An arginine on a loop of the target, surrounded by acidic binder side chains, marks one end of this binding site. The rest runs across a short strand and along a helix rich in asparagine, serine and arginine. The target is a winged helix-turn-helix domain-containing protein from Serratia, and the binder is an 88-residue minibinder that meets it mainly through its second and third helices.

Target sequence: MIFIINGRVKFNEYEGTLESVNAPQNMQPLAAAACRLLSIFVRNNEMLIKRQQLLEEVWEERGLKGTNSNLNNYISLLRRHLAQLGETELIITYPRQGFKFVAKKLADTPLPNRKKNKT

Starting binder: SKNETKEIEELIEEEEDNDPEFLLDLIQLLLEKVYKRDMNNPEIREVVEEIFELKRKISEKEENMTEEDLQEFYDELREIMKKFDKIQ

Predicted structure:
């Protein structure tokens, strides 16, 4: 999926990249965990997601160790990526509970079909 | 300009259980408030870097964090909050 956040930020879920719609030279690659975290957020816009659910979906369901410190670090990293693209108010912290993603506009499109180059 | 971090200070004062998870949540709250300010202001960018440095220190301790370490991190958070509240 490709997501357009607030009409300004393009999230390519397959490539794991963020970029400004109007300035693609600002493309930023995302670490796998940060990409997975954002993928969860854009599918649950305006919904509080509990900390334990994020730990399970980002790490534990994939056989990895998830910690509160790891989650918090990737939340902070994601905030920094988004801030560099002009989006500074998308992620809301609910102490002791979890996080909420709050895009004012969110559009999605399917990824293009993969080309198969056969001669 | 002043007291933008008062909500965070009140949470610190009301919380009886000082744990690393709560500290991390408070740092996220501070980062939220800082990012609402003009990111072209170099003083604001400096506060962001101080927050990330604090987070790096906390990550280095992880499972080895002592009660003394935790108190020092809370003190450092308060100092960053004071600096932020002084920025016009």
């Amino acid at each position: 999926m490709i997501f357009i956040i607030n009409g300004r930020v393009k999230f390519n879920e397959y490539e794991g990249t963020l970029e400004s719609v109007n300035a693609p030279q600002n493309m930023q690659p995302l670490a796998a965990a940060a990409c997975r975290l954002l993928s969860i957020f854009v599918r649950n816009n305006e919904m509080l997601i509990k900390r334990q659910q994020l730990l399970e979906e980002v790490w534990e369901e994939r056989g990895l160790k998830g910690t509160n410190s790891n989650l918090n670090n990737y939340i902070s990293l994601l905030r920094r990526h988004l801030a560099q693209l002009g989006e500074t108010e998308l992620i809301i912290t609910y102490p002791r509970q979890g996080f909420k993603f709050v895009a004012k506009k969110l559009a999605d499109t399917p990824l293009p079909n993969r080309k198969k180059n056969k001669t | 300009s002043k007291n933008e971090t008062k909500e965070i200070e009140e949470l610190i004062e009301e919380e009886e259980d000082n744990d690393p998870e709560f500290l991390l949540d408070l740092i996220q709250l501070l980062l939220e408030k800082v990012y609402k300010r003009d990111m072209n202001n170099p003083e604001i960018r400096e506060v962001v870097e101080e927050i990330f440095e604090l987070k790096r220190k906390i990550s280095e301790k992880e499972e080895n964090m002592t009660e003394e370490d935790l108190q020092e991190f809370y003190d450092e958070l308060r100092e960053i909050m004071k600096k932020f509240d002084k920025i016009q």

Every structure, gain, loss and neutral effect here is a computational estimate, not a measurement. Each mutant is made from the working design, meaning the best design so far. Residues belong to the binder unless marked as the target's.

## Phe52Ile

Does Phe52Ile retain, exceed or fall short of the starting design's predicted binding? It falls short. Phe52, on helix 3, rests against target Ser76 and Arg80, whereas isoleucine only grazes that arginine. The shorter, branched side chain probably cannot cover the same surface.

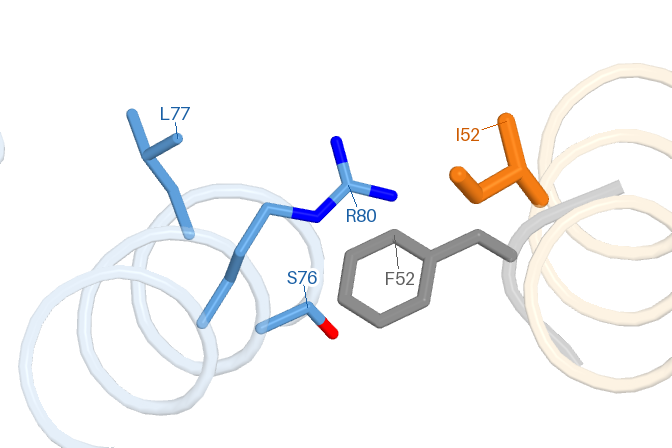
Phe52Ile, with the old side chain in gray, the new one in orange, and target Ser76, Leu77 and Arg80 in blue. Dashes in these pictures mark polar contacts in a single prediction; the description keeps to bonds found in a majority of the models.

## Ser59Gly

Is the Ser59Gly mutant predicted to be a stronger binder than the working design? No, about equivalent. Ser59, on helix 3, hydrogen-bonds to target Asn73, and glycine makes no lasting contact, so that bond seems to be worth little. Neutral replacements like this one are not carried forward.

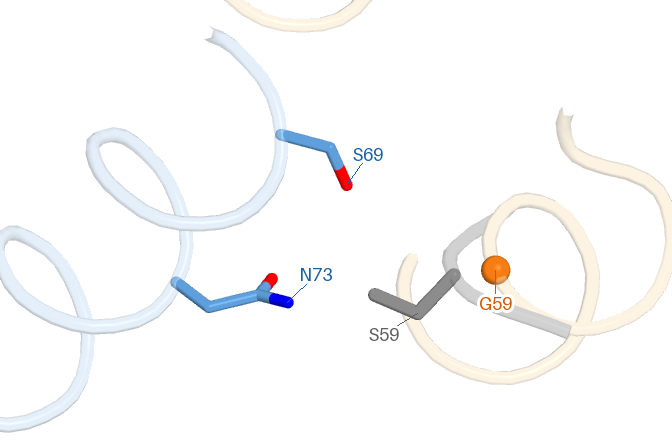
Ser59Gly beside target Ser69 and Asn73.

## Phe22Glu

What is the expected effect of Phe22Glu? Binding is likely comparable. On helix 2, a ring lying against target Arg96 gives way to a salt bridge with it, while Asp17 and Asp19 lose their bonds to the same arginine. The new attraction may simply offset those losses.

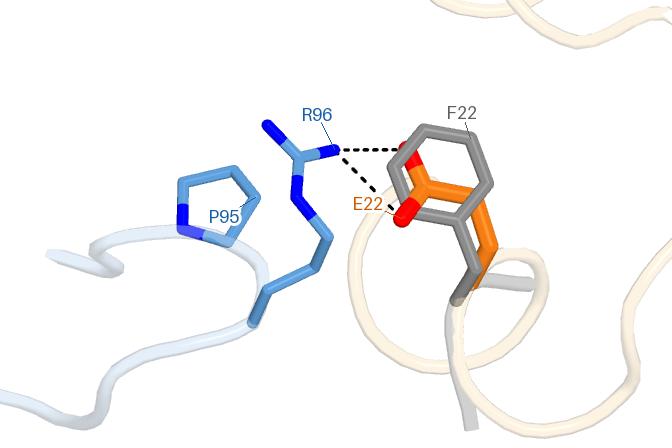
Phe22Glu near target Pro95 and Arg96.

## Tyr35His and Phe52Met

Is modelled binding better after Tyr35His with Phe52Met, or not? It is far worse. Tyr35, on helix 2, lies against target Arg79, Arg80, Ala83 and Thr88, but histidine only brushes the first and last of these. Met52 hardly reaches target Arg80, and Leu31 loses its packing too. Shrinking both aromatics plausibly loosens this patch, though their shares of the loss cannot be separated.

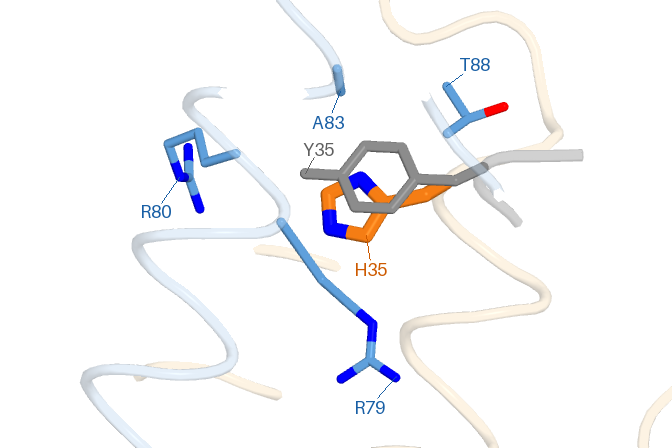
Tyr35His among target Arg79, Arg80, Ala83 and Thr88.

## Leu24His and Asp25Glu

What is the computed binding outcome of Leu24His with Asp25Glu? A large reduction. Both helix 2 positions keep their partners: His24 meets target Ser69 and Asn72, and Glu25 still pairs with target Arg51. However, position 24 loses its backbone hydrogen bond to target Asn72, and Gln28 loses packing and a hydrogen bond there. The fit around that asparagine may be disturbed by either replacement or both.

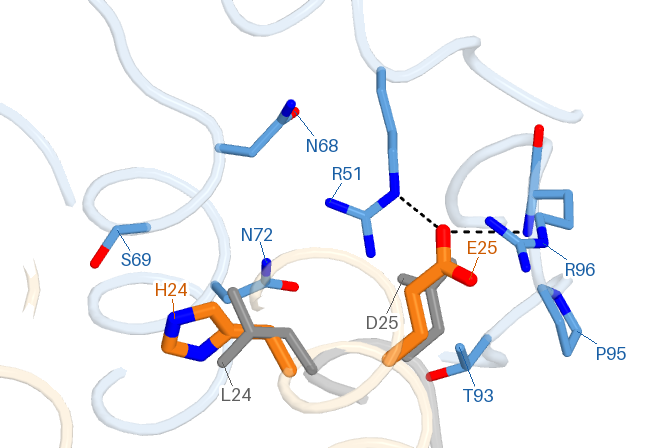
Leu24His and Asp25Glu with target Arg51, Ser69, Asn72, Pro95 and Arg96.

## Glu63Gln

How is Glu63Gln expected to fare against the working design? About equally. This loop position has no lasting contact with the target as either acid or amide. The bond from Ser59 to target Asn73 disappears, again without evident cost.

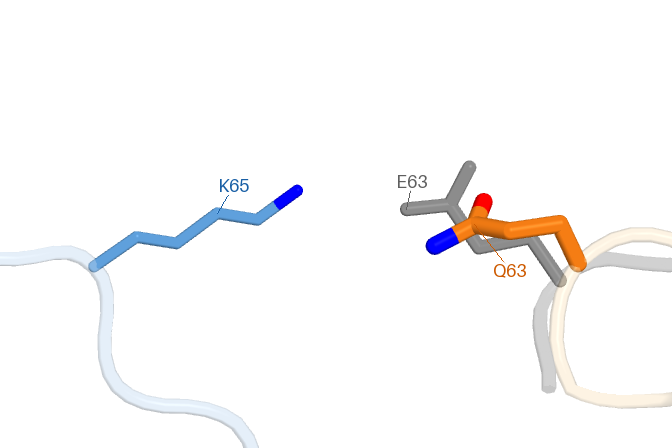
Glu63Gln near target Lys65.

## Pro20Phe and Glu79Arg

Does Pro20Phe with Glu79Arg match, exceed or trail the working design's predicted binding? It exceeds it, and this mutant becomes the working design. Pro20, on helix 2, has no stable target contact, and phenylalanine only skims target Ser69. Binder position 79, on helix 4, has none before or after. The contacts do not explain the gain.

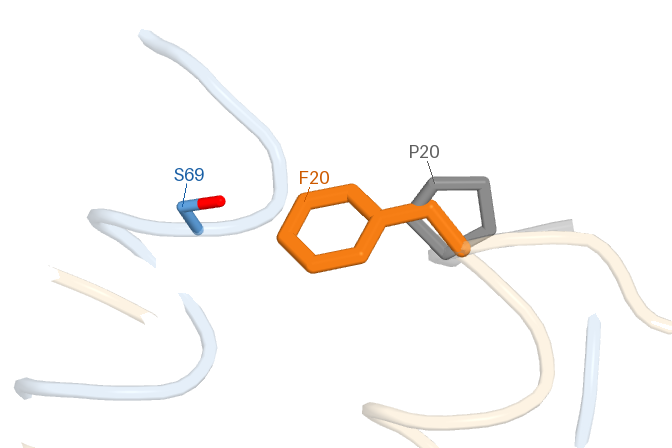
Pro20Phe beside target Ser69.

## Asp17Asn and Ser59Gly

Do Asp17Asn and Ser59Gly make a stronger binder in the model? No, an equivalent one. In the loop, Asn17 forms a backbone hydrogen bond to target Arg96, which aspartate only brushes in the working design. Gly59 gives up a faint contact with target Asn73. These changes may be minor or may cancel.

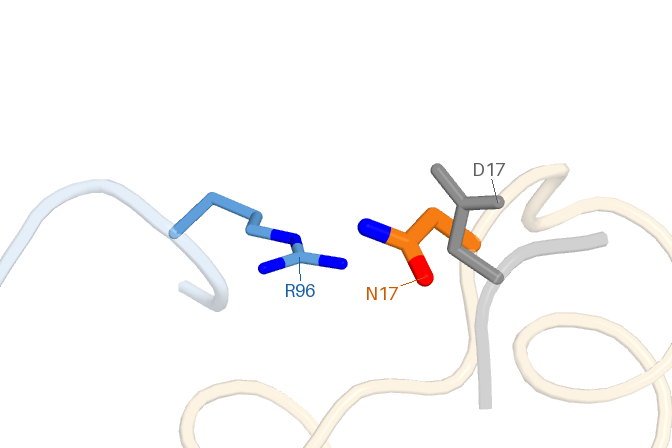
Asp17Asn beside target Arg96.

## Tyr35Arg

What is expected of Tyr35Arg? Binding is likely much impaired. Tyrosine's packing against target Arg79, Ala83 and Thr88 is lost, as is a backbone hydrogen bond to that threonine. The new arginine sits close to target Arg80, so repulsion between like charges probably compounds the loss of the ring.

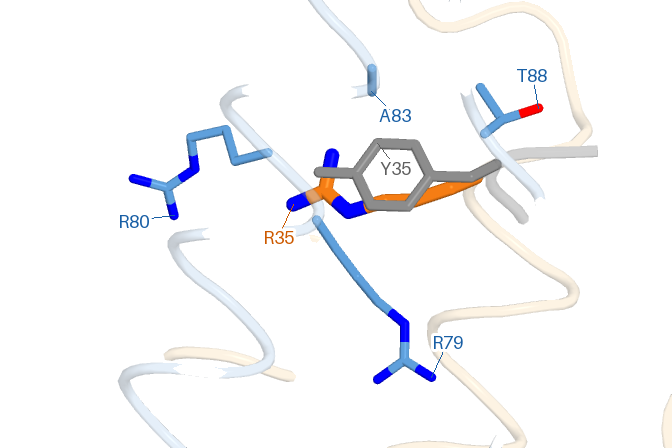
Tyr35Arg among target Arg79, Arg80, Ala83 and Thr88.

## Glu21Gln and Leu29Met

Is predicted binding better after Glu21Gln with Leu29Met? No, it is far worse. On helix 2, Gln21 trades a salt bridge with target Arg51 for a hydrogen bond to target Asn68. Met29 covers target Thr93 and Pro95 as leucine does. The lost charge or methionine's greater flexibility could be responsible, but neither is tested alone.

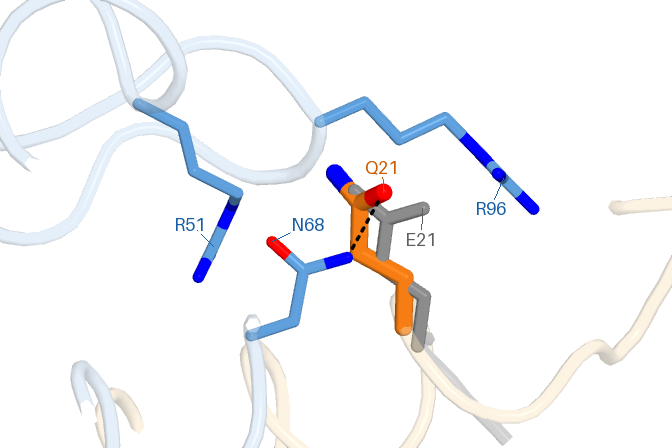
Glu21Gln with target Arg51, Asn68 and Arg96.

## Phe84Leu

What is the modelled outcome of Phe84Leu? A reduction in binding. Neither side chain at this helix 4 position holds a contact with the target, although Leu24 slips off target Ser69. An indirect effect through the binder's own packing is possible, but the contacts leave the cause open.

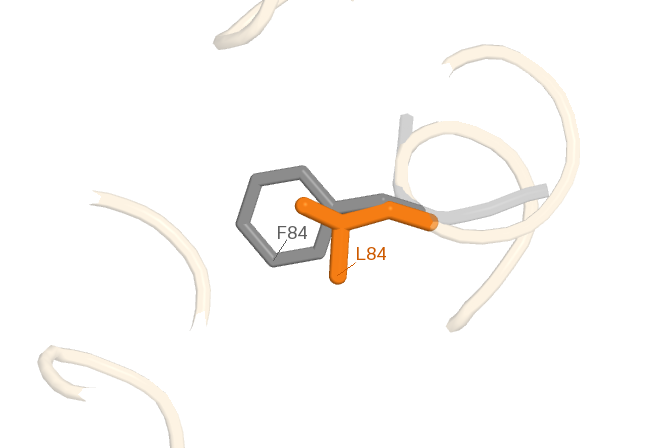
Phe84Leu, with no target residue close enough to be drawn.

## Asp19His and Phe22His

How does Asp19His with Phe22His fare in the prediction? It fares worse. Asp19 forms a salt bridge with target Arg96 and Phe22 lies against it, while neither histidine engages the target. Glu14 and Glu16 take over from Glu15 in pairing with that arginine, apparently without making up the difference.

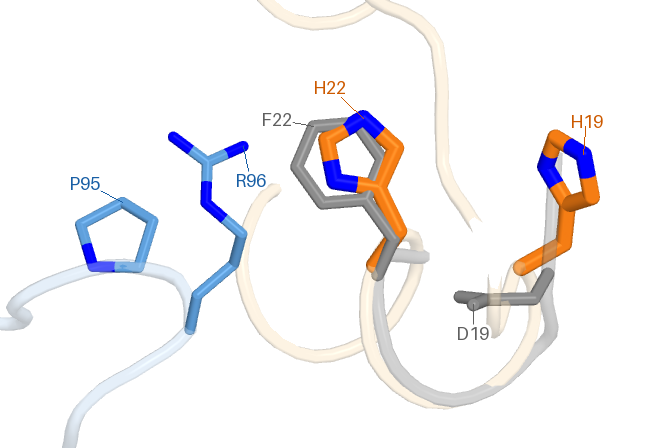
Asp19His and Phe22His near target Pro95 and Arg96.

## Phe20Lys

Does Phe20Lys retain, exceed or fall short of the working design's computed binding? It falls short, even though lysine forms a hydrogen bond to target Ser69, which the ring only skims. An exposed hydrogen bond competes with water and may be worth little. The result hints that Phe20 contributes to the earlier paired gain.

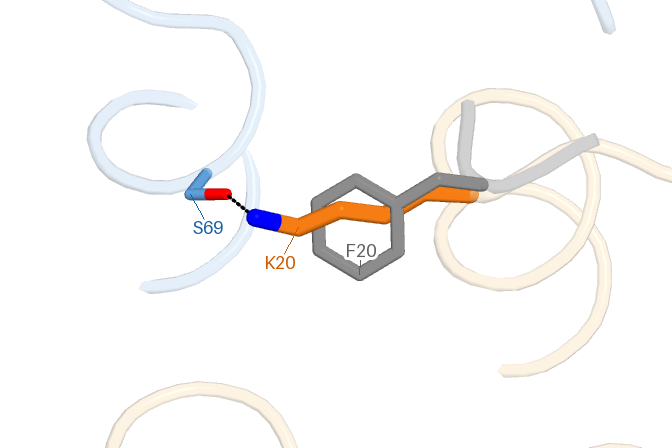
Phe20Lys beside target Ser69.

## Gln28Ser

Is Gln28Ser predicted to bind more strongly? No, far more weakly. From the middle of helix 2, Gln28 nestles among target Asn72, Ile75, Thr93 and Phe99, and hydrogen-bonds to target Ser76, Arg79 and the Asn72 backbone. Serine reaches only target Arg79 and Thr93, and nearby Leu31 and Glu32 lose contacts as well. Glutamine's length seems necessary to fill this space between the target's helix and strands.

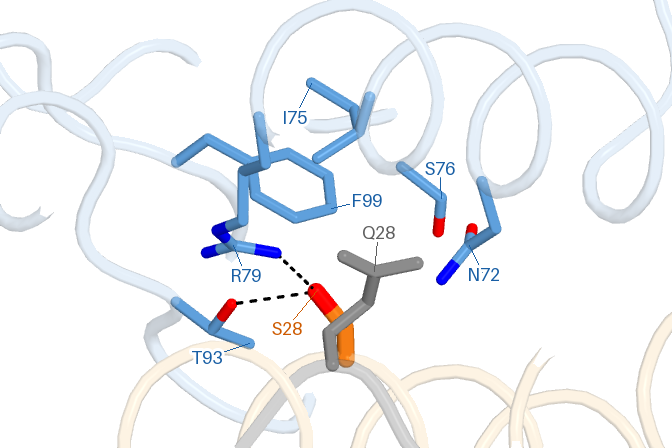
Gln28Ser among target Asn72, Ile75, Ser76, Arg79, Thr93 and Phe99.

## Leu24Pro

What is the expected effect of Leu24Pro? Binding is likely severely impaired. Leucine spans target Asn68, Ser69 and Asn72, and proline keeps only the last, while Glu21 parts from target Arg51. Proline cannot donate a backbone hydrogen bond, so it may distort helix 2 besides covering less surface.

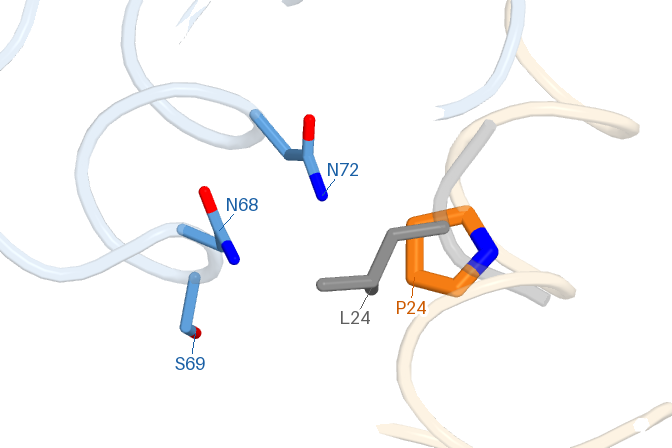
Leu24Pro with target Asn68, Ser69 and Asn72.

## Phe52Trp

Is computed binding better after Phe52Trp, or not? It is essentially unchanged. Tryptophan keeps phenylalanine's contacts with target Ser76 and Arg80 and adds target Leu77. Taken with the isoleucine and methionine mutants, this suggests that an aromatic ring suits the spot and extra bulk adds little.

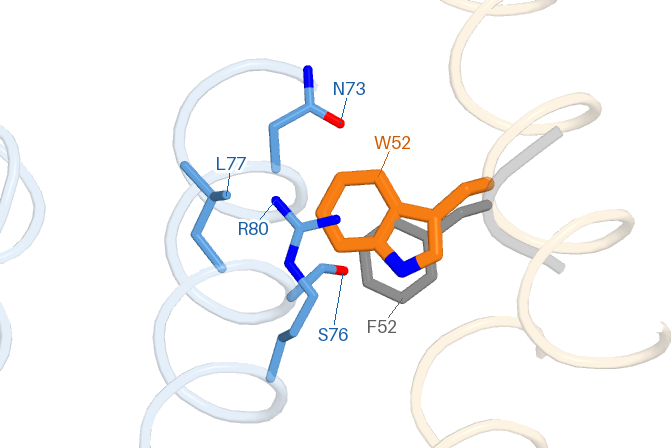
Phe52Trp with target Asn73, Ser76, Leu77 and Arg80.

## Lys55Gln

What is the predicted binding outcome of Lys55Gln? A large improvement, which joins the working design. Lys55, on helix 3, hydrogen-bonds to target Asn73 and Ser76, whereas glutamine bonds to target Asn72 and Ser76. Further along, Ser59 gains a hydrogen bond to target Ser69, and Glu62 gains bonds to target Thr67 and the Ser69 backbone.

A shorter, neutral side chain may let helix 3 settle against this arginine-rich surface. The gain comes despite the loss of the salt bridge between Glu21 and target Arg51.

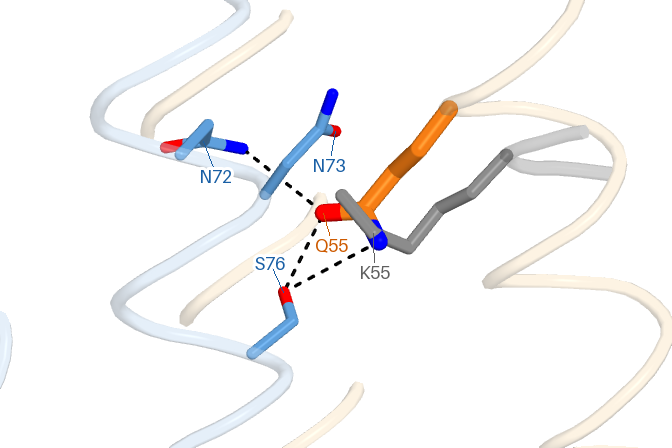
Lys55Gln with target Asn72, Asn73 and Ser76.

## Glu49Asp

How is Glu49Asp expected to fare against the new working design? About equally. Glu49, on helix 3, forms a salt bridge with target Arg80 that the shorter aspartate does not sustain, and Gln55 loses its bond to target Asn72. Neither interaction appears essential.

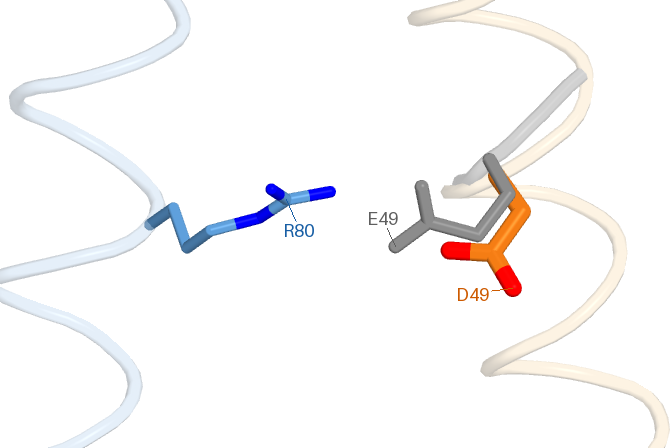
Glu49Asp near target Arg80.

## Glu62Gln

Does Glu62Gln retain, exceed or fall short of the working design's modelled binding? It retains it. Glu62, on helix 3, hydrogen-bonds to target Thr67 and Ser69, which glutamine only grazes. Those bonds are therefore unlikely to be the main source of the gain from Lys55Gln.

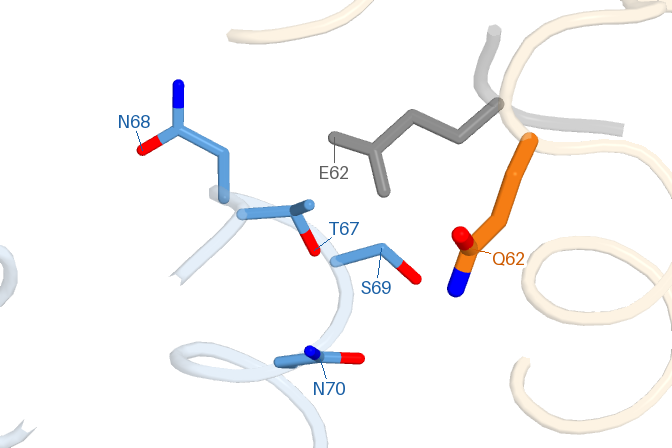
Glu62Gln with target Thr67, Asn68, Ser69 and Asn70.

## What the target asks of a binder

The best design overall carries Pro20Phe, Lys55Gln and Glu79Arg. It is predicted to bind far better than the starting design, and its interface is modelled with confidence.

Final binder: SKNETKEIEELIEEEEDNDFEFLLDLIQLLLEKVYKRDMNNPEIREVVEEIFELQRKISEKEENMTEEDLQEFYDELRRIMKKFDKIQ

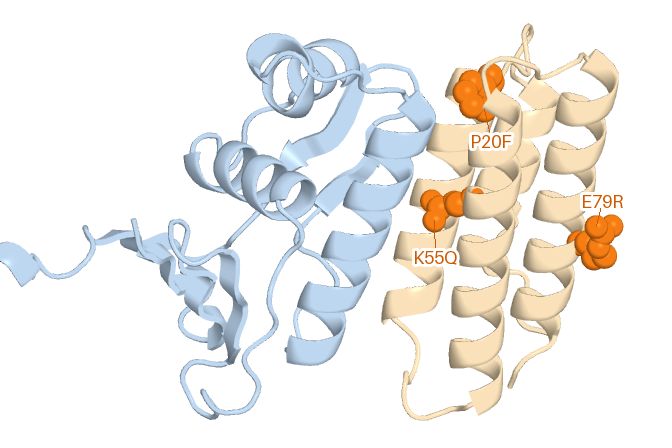
The final complex, with the target in pale blue, the binder in pale orange and the side chains that differ from the start as orange spheres.

Along helix 2, the predictions favor a long, hydrogen-bonding glutamine at 28, flanked by leucine at 24 and tyrosine at 35 for packing. They also prefer phenylalanine to lysine at 20. On helix 3, they favor an aromatic ring at 52 against target Ser76 and Arg80, and neutral glutamine over lysine at 55. Evidence from paired replacements, which is less certain, supports keeping Leu29 and the acidic Asp19, Glu21 and Asp25 that face target Arg96 and Arg51.

The predictions tolerate glutamate at 22 and the loss of peripheral polar contacts at 49, 59 and 62. They argue against shortening the side chain at 28, removing the ring at 52, placing a positive charge at 35 or putting proline at 24. They also favor keeping Phe84, even though it lies away from the interface.